Interviewer: The target is a bacterial methylated-DNA-[protein]-cysteine S-methyltransferase DNA binding domain-containing protein: MAPDRHQAIIDAIRDIPEGFVRTYGDVSPGAPRLSARLLATGQVPDGLPWWRVVRADGSLAVGEEQRQRLWAEGVPFKGNKVDLEIARIPHEP

The starting antibody Fv, with heavy (HC) and light (LC) chains each numbered sequentially, is: VH: QVQLQQSGPRLVRPSQTLSLTCAISGDSSSIRRHSWSWIRQSPSRGLEWLGRTFFSSSWRNDYAVSVKSRITVNPDTSRNQFTLQLNSVTPEDTALYYCARKEETKPFFGIWGQGTLVTVSS VL: QSALTQPASVSGSPGQSITISCTGTSSNIGGFDFVSWYQQHPDKAPKVLLYEVSKRPSGVSSRFSGSKSGNTASLTISGLQAEDQADYHCSSPLISGKWVFGGGTKLTVL

Here is the predicted structure of the unmutated complex.
């Protein structure tokens, strides 16, 4: 994978404002598994707001720590999933 | 270095509006990237978070339930500042008022203004 | 009433360790691992000592440590020094992006 693509994913994550989320597909259009792998292997800068990235259905890959961080930021939930209709900021081109 | 400098009147009469300004220096590029809060301190209640403004597609607000009906926090991006308005004040609103910036990715208030003691008295 | 309960005052002698408690509910301290502690000297703004229960920002002495059990968080100051005489405040988020603080604890170094 080209270094420019990694940096684009990192930038898309960094730009997620507090109180909102993007999906793995939003931060890596056409290749959501790439962003998931990048986050899972920890090849991202310190301080990156990884918890603001959620699955396409609003479910959380990381569980309780992610949920607590999103709750503290005021992200709305429907049950155990983020309410994407309110909280999702799609990546702009 | 980012700094917050407060200004505004120190004496307000009951039923009037308390208005304070917090000017941001040292990081003019990022008012939209952070959450900007007002927090007050009194001997009887200690520190009390009042509300915030933050940008996400548009400027938004969250307010403490105790003041929600009377408070407005507004950004002023052209002057790199934000303001507090608290309507219909009473002597119970007498406090030392701080503005503060919440850290972007850590859950604490890392940068505080110098504080403004506001007395509400007839 | 503050949402988080702290003792009004504590005291200790130089070199001793002291602990300040902060008790809330399941809606704040019990529901989050995001307790923060602030030190405030007279006529100064609060300065963060700990965040996320026990993490120290750069430049904060390792003499300051933190823990949490259930609805109660604790700040421990070891090797007490005269400059530790200050007010100490705890805080926690709530759901919805809101925050609560404790009533504050005055530490006197004897």
């Amino acid at each position: 994978m080209a270094p420019d693509r990694h940096q684009a994913i990192i930038d898309a994550i960094r730009d997620i404002p507090e109180g909102f989320v993007r999906t793995y597909g939003d931060v890596s259009p056409g290749a959501p598994r790439l962003s998931a792998r990048l986050l899972a292997t920890g090849q991202v800068p310190d301080g990156l707001p990884w918890w603001r990235v959620v699955r396409a259905d609003g479910s959380l890959a990381v569980g309780e720590e992610q949920r607590q961080r999103l709750w503290a930021e005021g992200v709305p939930f429907k049950g155990n999933k983020v309410d994407l209709e309110i909280a999702r900021i799609p990546h702009e081109p | 270095q980012v700094q917050l400098q407060q200004s505004g009147p120190r004496l307000v009469r009951p039923s009037q509006t308390l208005s304070l300004t917090c000017a941001i220096s040292g990081d003019s590029s990022s008012i939209r990237r952070h959450s900007w809060s007002w927090i007050r301190q009194s001997p009887s209640r200690g520190l009390e978070w009042l509300g915030r403004t933050f940008f996400s597609s548009s400027w938004r607000n969250d307010y403490a339930v105790s003041v929600k009906s009377r408070i407005t926090v507004n950004p002023d991006t052209s002057r790199n500042q934000f303001t507090l308005q608290l309507n219909s004040v009473t002597p119970e609103d007498t406090a030392l008022y701080y503005c503060a910036r919440k850290e972007e990715t850590k859950p604490f208030f890392g940068i505080w203004g110098q504080g403004t003691l506001v007395t509400v008295s007839s | 009433q503050s949402a988080l309960t702290q003792p009004a005052s504590v005291s200790g002698s130089p070199g001793q360790s002291i602990t300040i408690s902060c008790t809330g509910t399941s809606s704040n301290i019990g529901g989050f691992d995001f307790v923060s502690w602030y030190q405030q000297h007279p006529d100064k703004a609060p300065k963060v000592l700990l965040y996320e229960v026990s993490k120290r920002p750069s430049g904060v002495s390792s003499r300051f440590s933190g823990s949490k059990s259930g609805n109660t968080a604790s700040l421990t100051i070891s090797g007490l020094q005269a400059e530790d005489q200050a007010d100490y405040h705890c805080s926690s988020p709530l759901i919805s992006g809101k925050w609560v603080f404790g009533g504050g604890t005055k530490l006197t170094v004897l």

Designer: Every structure and binding outcome here comes from computation rather than experiment.

Interviewer: What does HC R33L do in the first trial?

Designer: Predicted binding is weaker. The CDR-H1 arginine forms a salt bridge with target D15, which leucine cannot make. That may explain the loss, but the variant cannot be placed reliably.

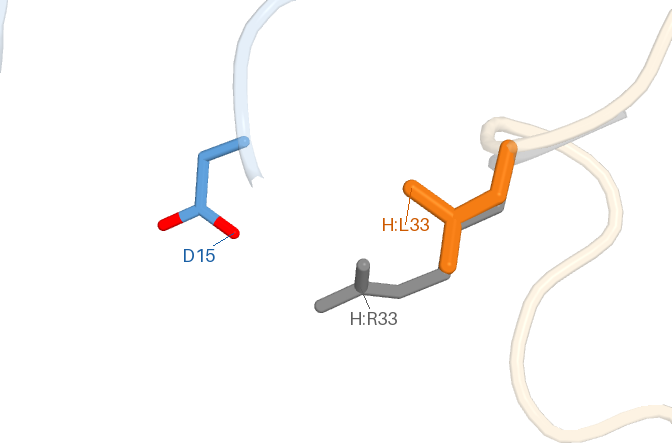
HC R33L beside target D15, with the old side chain gray, the new one orange and target residues blue. The close-ups each come from a single predicted structure, whose polar contacts are dashed; some don't hold up in repeat predictions, and the text doesn't count them.

Interviewer: And LC I95R, in CDR-L3?

Designer: It is predicted to be beneficial and becomes the parent, the design that further replacements build on. Both side chains rest against target W71, so the contacts leave the gain unexplained. Arginine's positive charge might interact favorably with the aromatic ring.

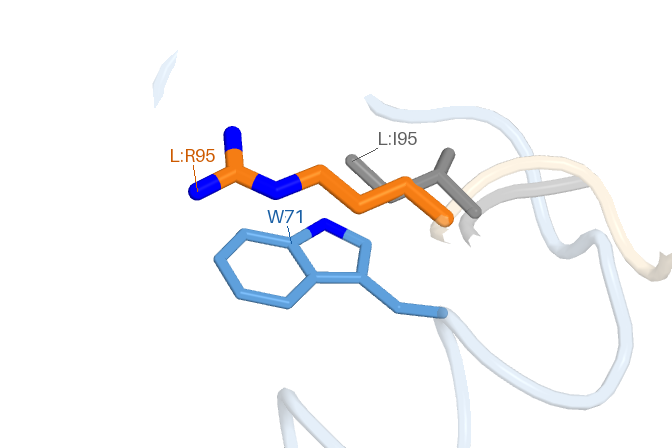
LC I95R beside target W71.

Interviewer: What about HC R52F with LC G31E/S96R?

Designer: The combination is predicted to be neutral, so the parent stays. In CDR-H2, phenylalanine gives up a salt bridge to target E18 and a hydrogen bond to the target E73 backbone. LC E31 keeps a backbone hydrogen bond to target Q68 and adds packing against target W71, while LC R96 bonds to that tryptophan backbone to backbone. Gains and losses may cancel.

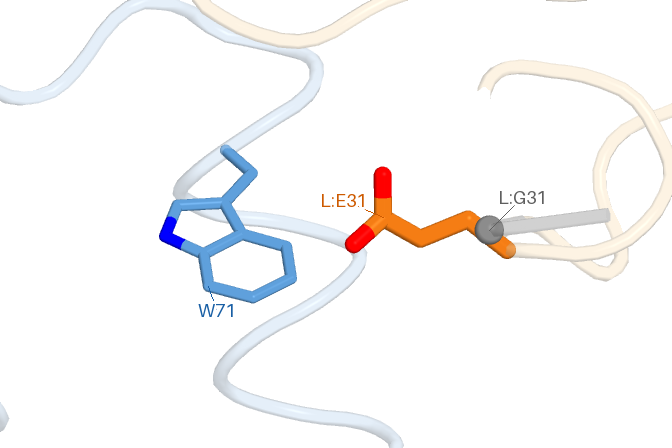
LC G31E beside target W71.

Interviewer: How does LC F32Y fare?

Designer: It underperforms in silico. The CDR-L1 phenylalanine lies against Q68, W71 and A72 on a target helix. An added hydroxyl may fit poorly there, though the variant's position is too uncertain to tell.

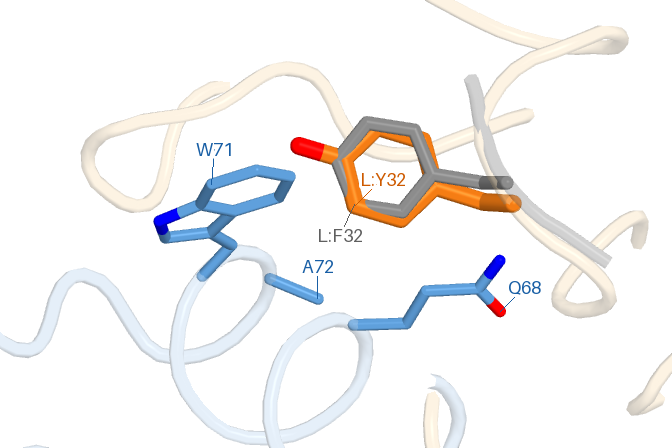
LC F32Y with target Q68, W71 and A72.

Interviewer: What happens with HC R52T?

Designer: The modelled interaction gets weaker. Arginine reaches target E18 and the target E73 backbone, whereas the shorter threonine finds no consistent partner. HC K102 also stops packing against target E18, so a looser hold on that glutamate may be responsible.

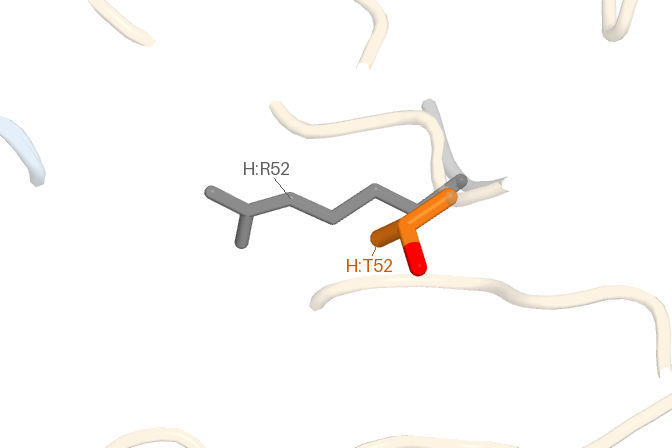
HC R52T, with the old binder superimposed on the new pose and no target residue near enough to draw.

Interviewer: And HC K102L/T105S with LC F32V?

Designer: Predicted binding is much weaker. In the parent's CDR-H3, HC K102 packs and pairs its charge with target E18, and HC T105 touches target W51. The replacements remove that charge, shorten the threonine and take the LC F32 ring off the target helix. No dependable pose emerges, and their effects cannot be separated.

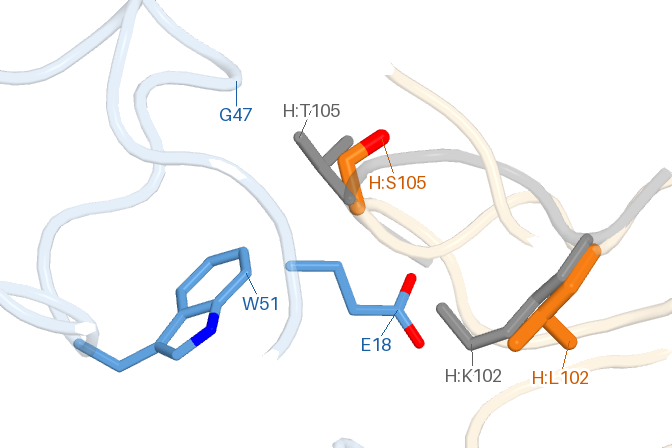
HC K102L/T105S overlaid on the parent's pose, with target E18, G47 and W51.

Interviewer: What does HC F54N do?

Designer: It outperforms the parent in silico by a wide margin and is carried forward. The CDR-H2 phenylalanine only grazes target E18, while asparagine hydrogen-bonds to that residue's backbone. A smaller side chain may suit this loop better. The gain comes even though HC R52 loses its links to target E18 and E73.

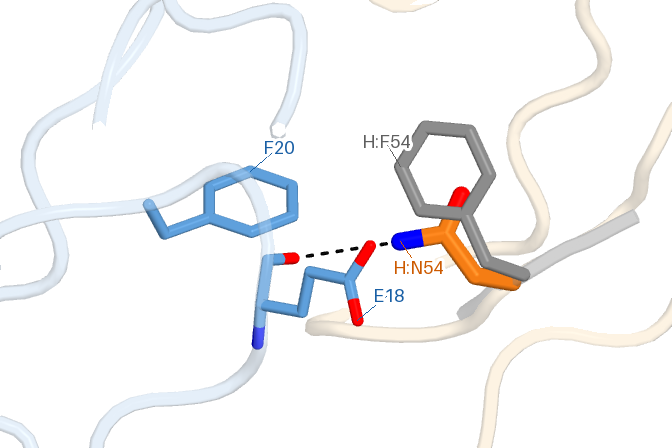
HC F54N with target E18 and F20.

Interviewer: How about HC R60A/E104A with LC R95W?

Designer: That set is predicted to be deleterious. The main contacts persist: HC A60 against target F20, the HC A104 backbone with target R52, and LC W95 against target W71. Elsewhere, LC G31 loses its backbone bond to target Q68 and HC R33 approaches the likewise positive target R14. Those shifts may outweigh a new hydrogen bond from HC S35 to target E18.

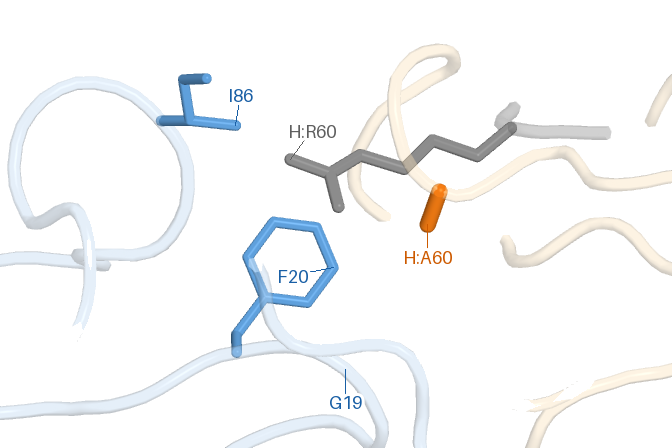
HC R60A with target G19, F20 and I86.

Interviewer: And HC K102S with LC D33L/R95G?

Designer: The modelled interaction gets far weaker. Serine offers target E18 a hydrogen bond in place of lysine's salt bridge and packing, and glycine leaves target W71 almost untouched. LC L33 keeps the backbone bond to target Q68. HC N54 also loses its bond to target E18, and although HC R33 pairs with target D15, that apparently does not compensate.

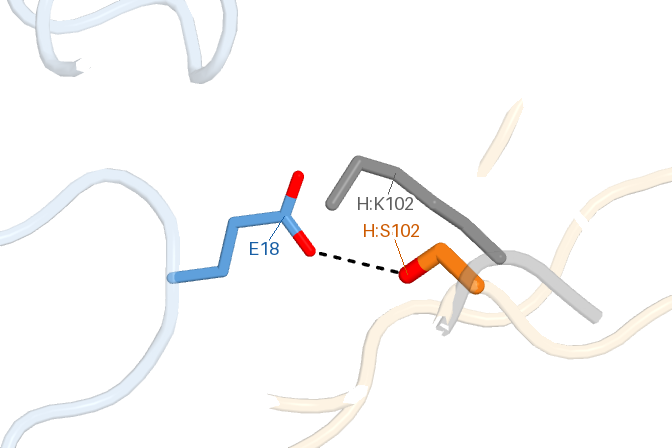
HC K102S beside target E18.

Interviewer: What comes of LC L94A/R95I/S96N?

Designer: This trial underperforms in silico. LC positions 94 and 96 only brush the target before and after, while LC I95 fails to keep arginine's steady contact with target W71. That loss is a plausible cause, though this trial does not isolate it.

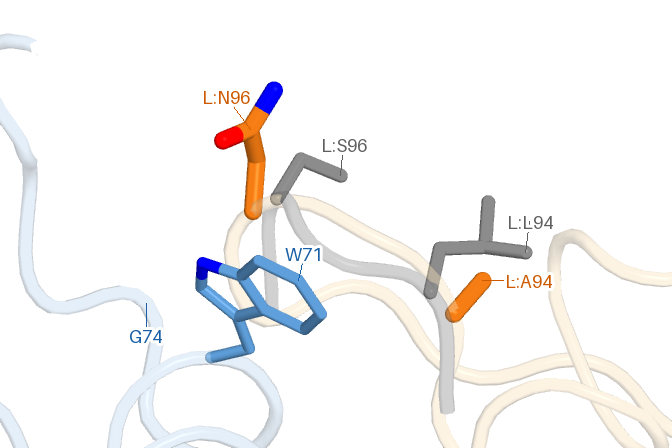
LC L94A/S96N with target W71 and G74.

Interviewer: And LC R95I alone?

Designer: Predicted binding is weaker. Here isoleucine does pack against target W71, as arginine does. This mirrors the earlier LC I95R result and suggests that arginine supplies something beyond simple contact, perhaps through its charge or reach.

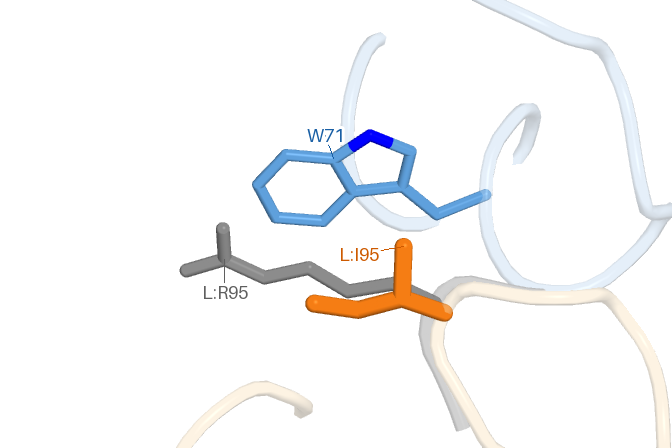
LC R95I beside target W71.

Interviewer: What about HC T105V?

Designer: Predicted binding is essentially unchanged, and the parent keeps threonine. The similarly shaped valine retains target W51 and adds target P49, while HC R52 regains target E18 and E73. The contacts do not explain why no benefit follows, but the hydroxyl appears dispensable.

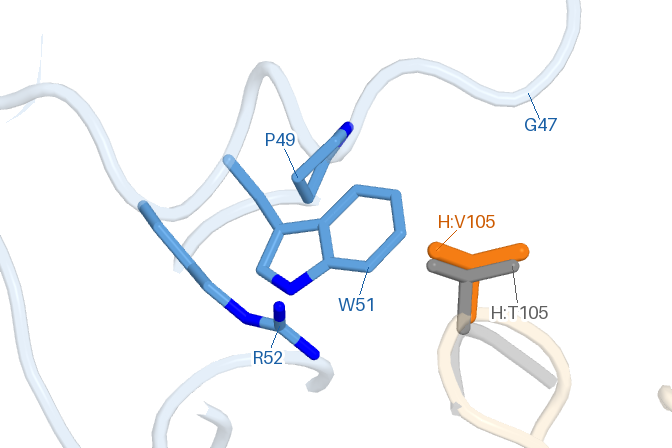
HC T105V with target G47, P49, W51 and R52.

Interviewer: How does HC K102L with LC G31Y/F32W fare?

Designer: It is predicted to be strongly deleterious. Leucine cannot keep the salt bridge to target E18, and CDR-L1 gains bulk where the parent meets target Q68, W71 and A72. Lost charge or crowding could be responsible, but there is no trustworthy pose to decide between them.

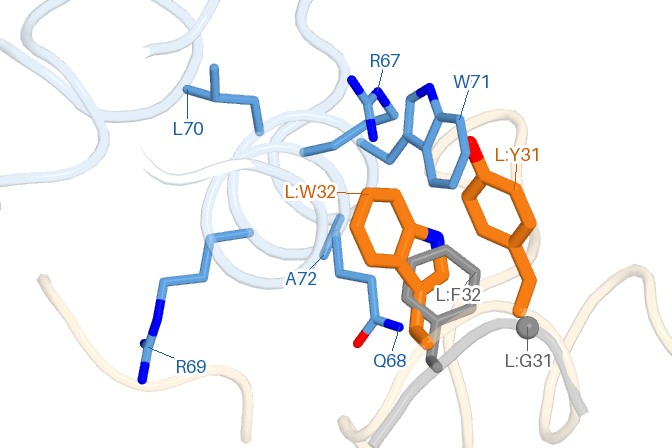
LC G31Y/F32W overlaid on the parent's pose, with target residues R67 through A72.

Interviewer: And HC S56R with LC D33G/R95N?

Designer: The variant falls far short of the parent in silico. HC R56 lies against target P17, whereas serine meets target F20. LC G33 lacks the backbone bond to target Q68, although LC N95 still contacts target W71. HC N54, LC G31 and LC G97 lose hydrogen bonds too, suggesting a broad shift that cannot be assigned to one replacement.

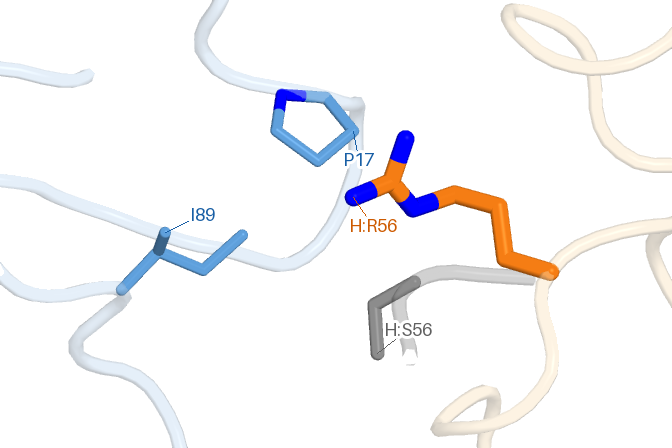
HC S56R with target P17 and I89, the old binder superimposed on the new pose.

Interviewer: What does HC N54L with LC G31Q/S96G do?

Designer: The modelled interaction gets stronger, making this the parent. Leucine gives up asparagine's bond to the target E18 backbone, so that bond seems inessential. LC Q31 keeps the backbone bond to target Q68 and adds packing against target W71, and LC G96 takes over from LC G97 in bonding to that tryptophan's backbone. HC R52 recovers target E18 and E73, and HC R60 reaches the target G74 backbone. The credit belongs to the set.

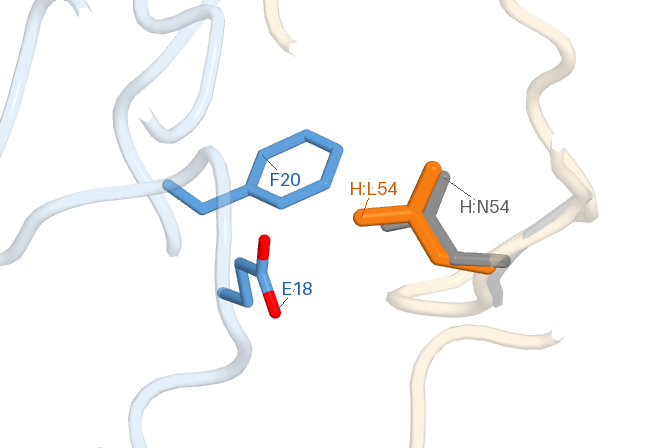
HC N54L with target E18 and F20.

Interviewer: Which design is best overall?

Designer: That one, which differs from the start by HC F54L and LC G31Q/I95R/S96G. Its predicted binding is much stronger than the start's, and its interface is modelled with confidence. Its sequence is: VH: QVQLQQSGPRLVRPSQTLSLTCAISGDSSSIRRHSWSWIRQSPSRGLEWLGRTLFSSSWRNDYAVSVKSRITVNPDTSRNQFTLQLNSVTPEDTALYYCARKEETKPFFGIWGQGTLVTVSS VL: QSALTQPASVSGSPGQSITISCTGTSSNIGQFDFVSWYQQHPDKAPKVLLYEVSKRPSGVSSRFSGSKSGNTASLTISGLQAEDQADYHCSSPLRGGKWVFGGGTKLTVL

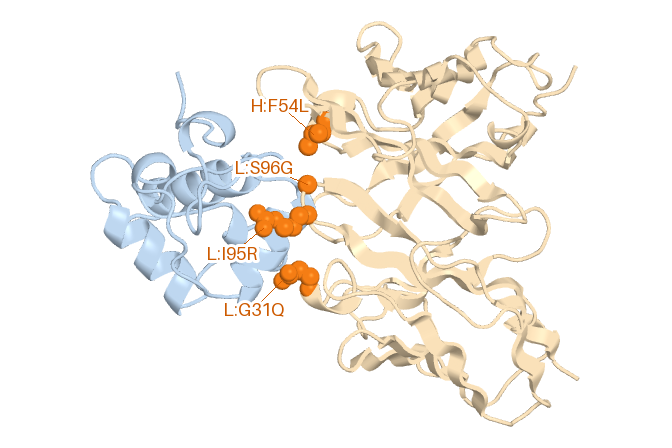
The whole final complex, with the target pale blue, the binder pale orange and side chains that differ from the start as orange spheres.

Interviewer: What does this target want from a binder?

Designer: The predictions favor long, positive side chains around target E18, supplied by HC R52 and HC K102. Along the target helix bearing Q68, W71 and A72, they favor phenylalanine at LC 32 and arginine at LC 95. The best model supports these with packing from LC F34 and LC P93, backbone hydrogen bonds from LC 31, 33 and 96, and a salt bridge from LC E52 to target R69. It also keeps a small serine at HC 56 against target F20, while either threonine or valine at HC 105 suits target W51.

At HC 54, the predictions favor something smaller than phenylalanine: asparagine, or leucine alongside LC G31Q/S96G. They disfavor leucine at HC 33, threonine at HC 52, tyrosine at LC 32 and isoleucine at LC 95. Every combination that removes HC K102 has much weaker predicted binding, so keeping that lysine is the cautious choice, although no trial replaces it alone.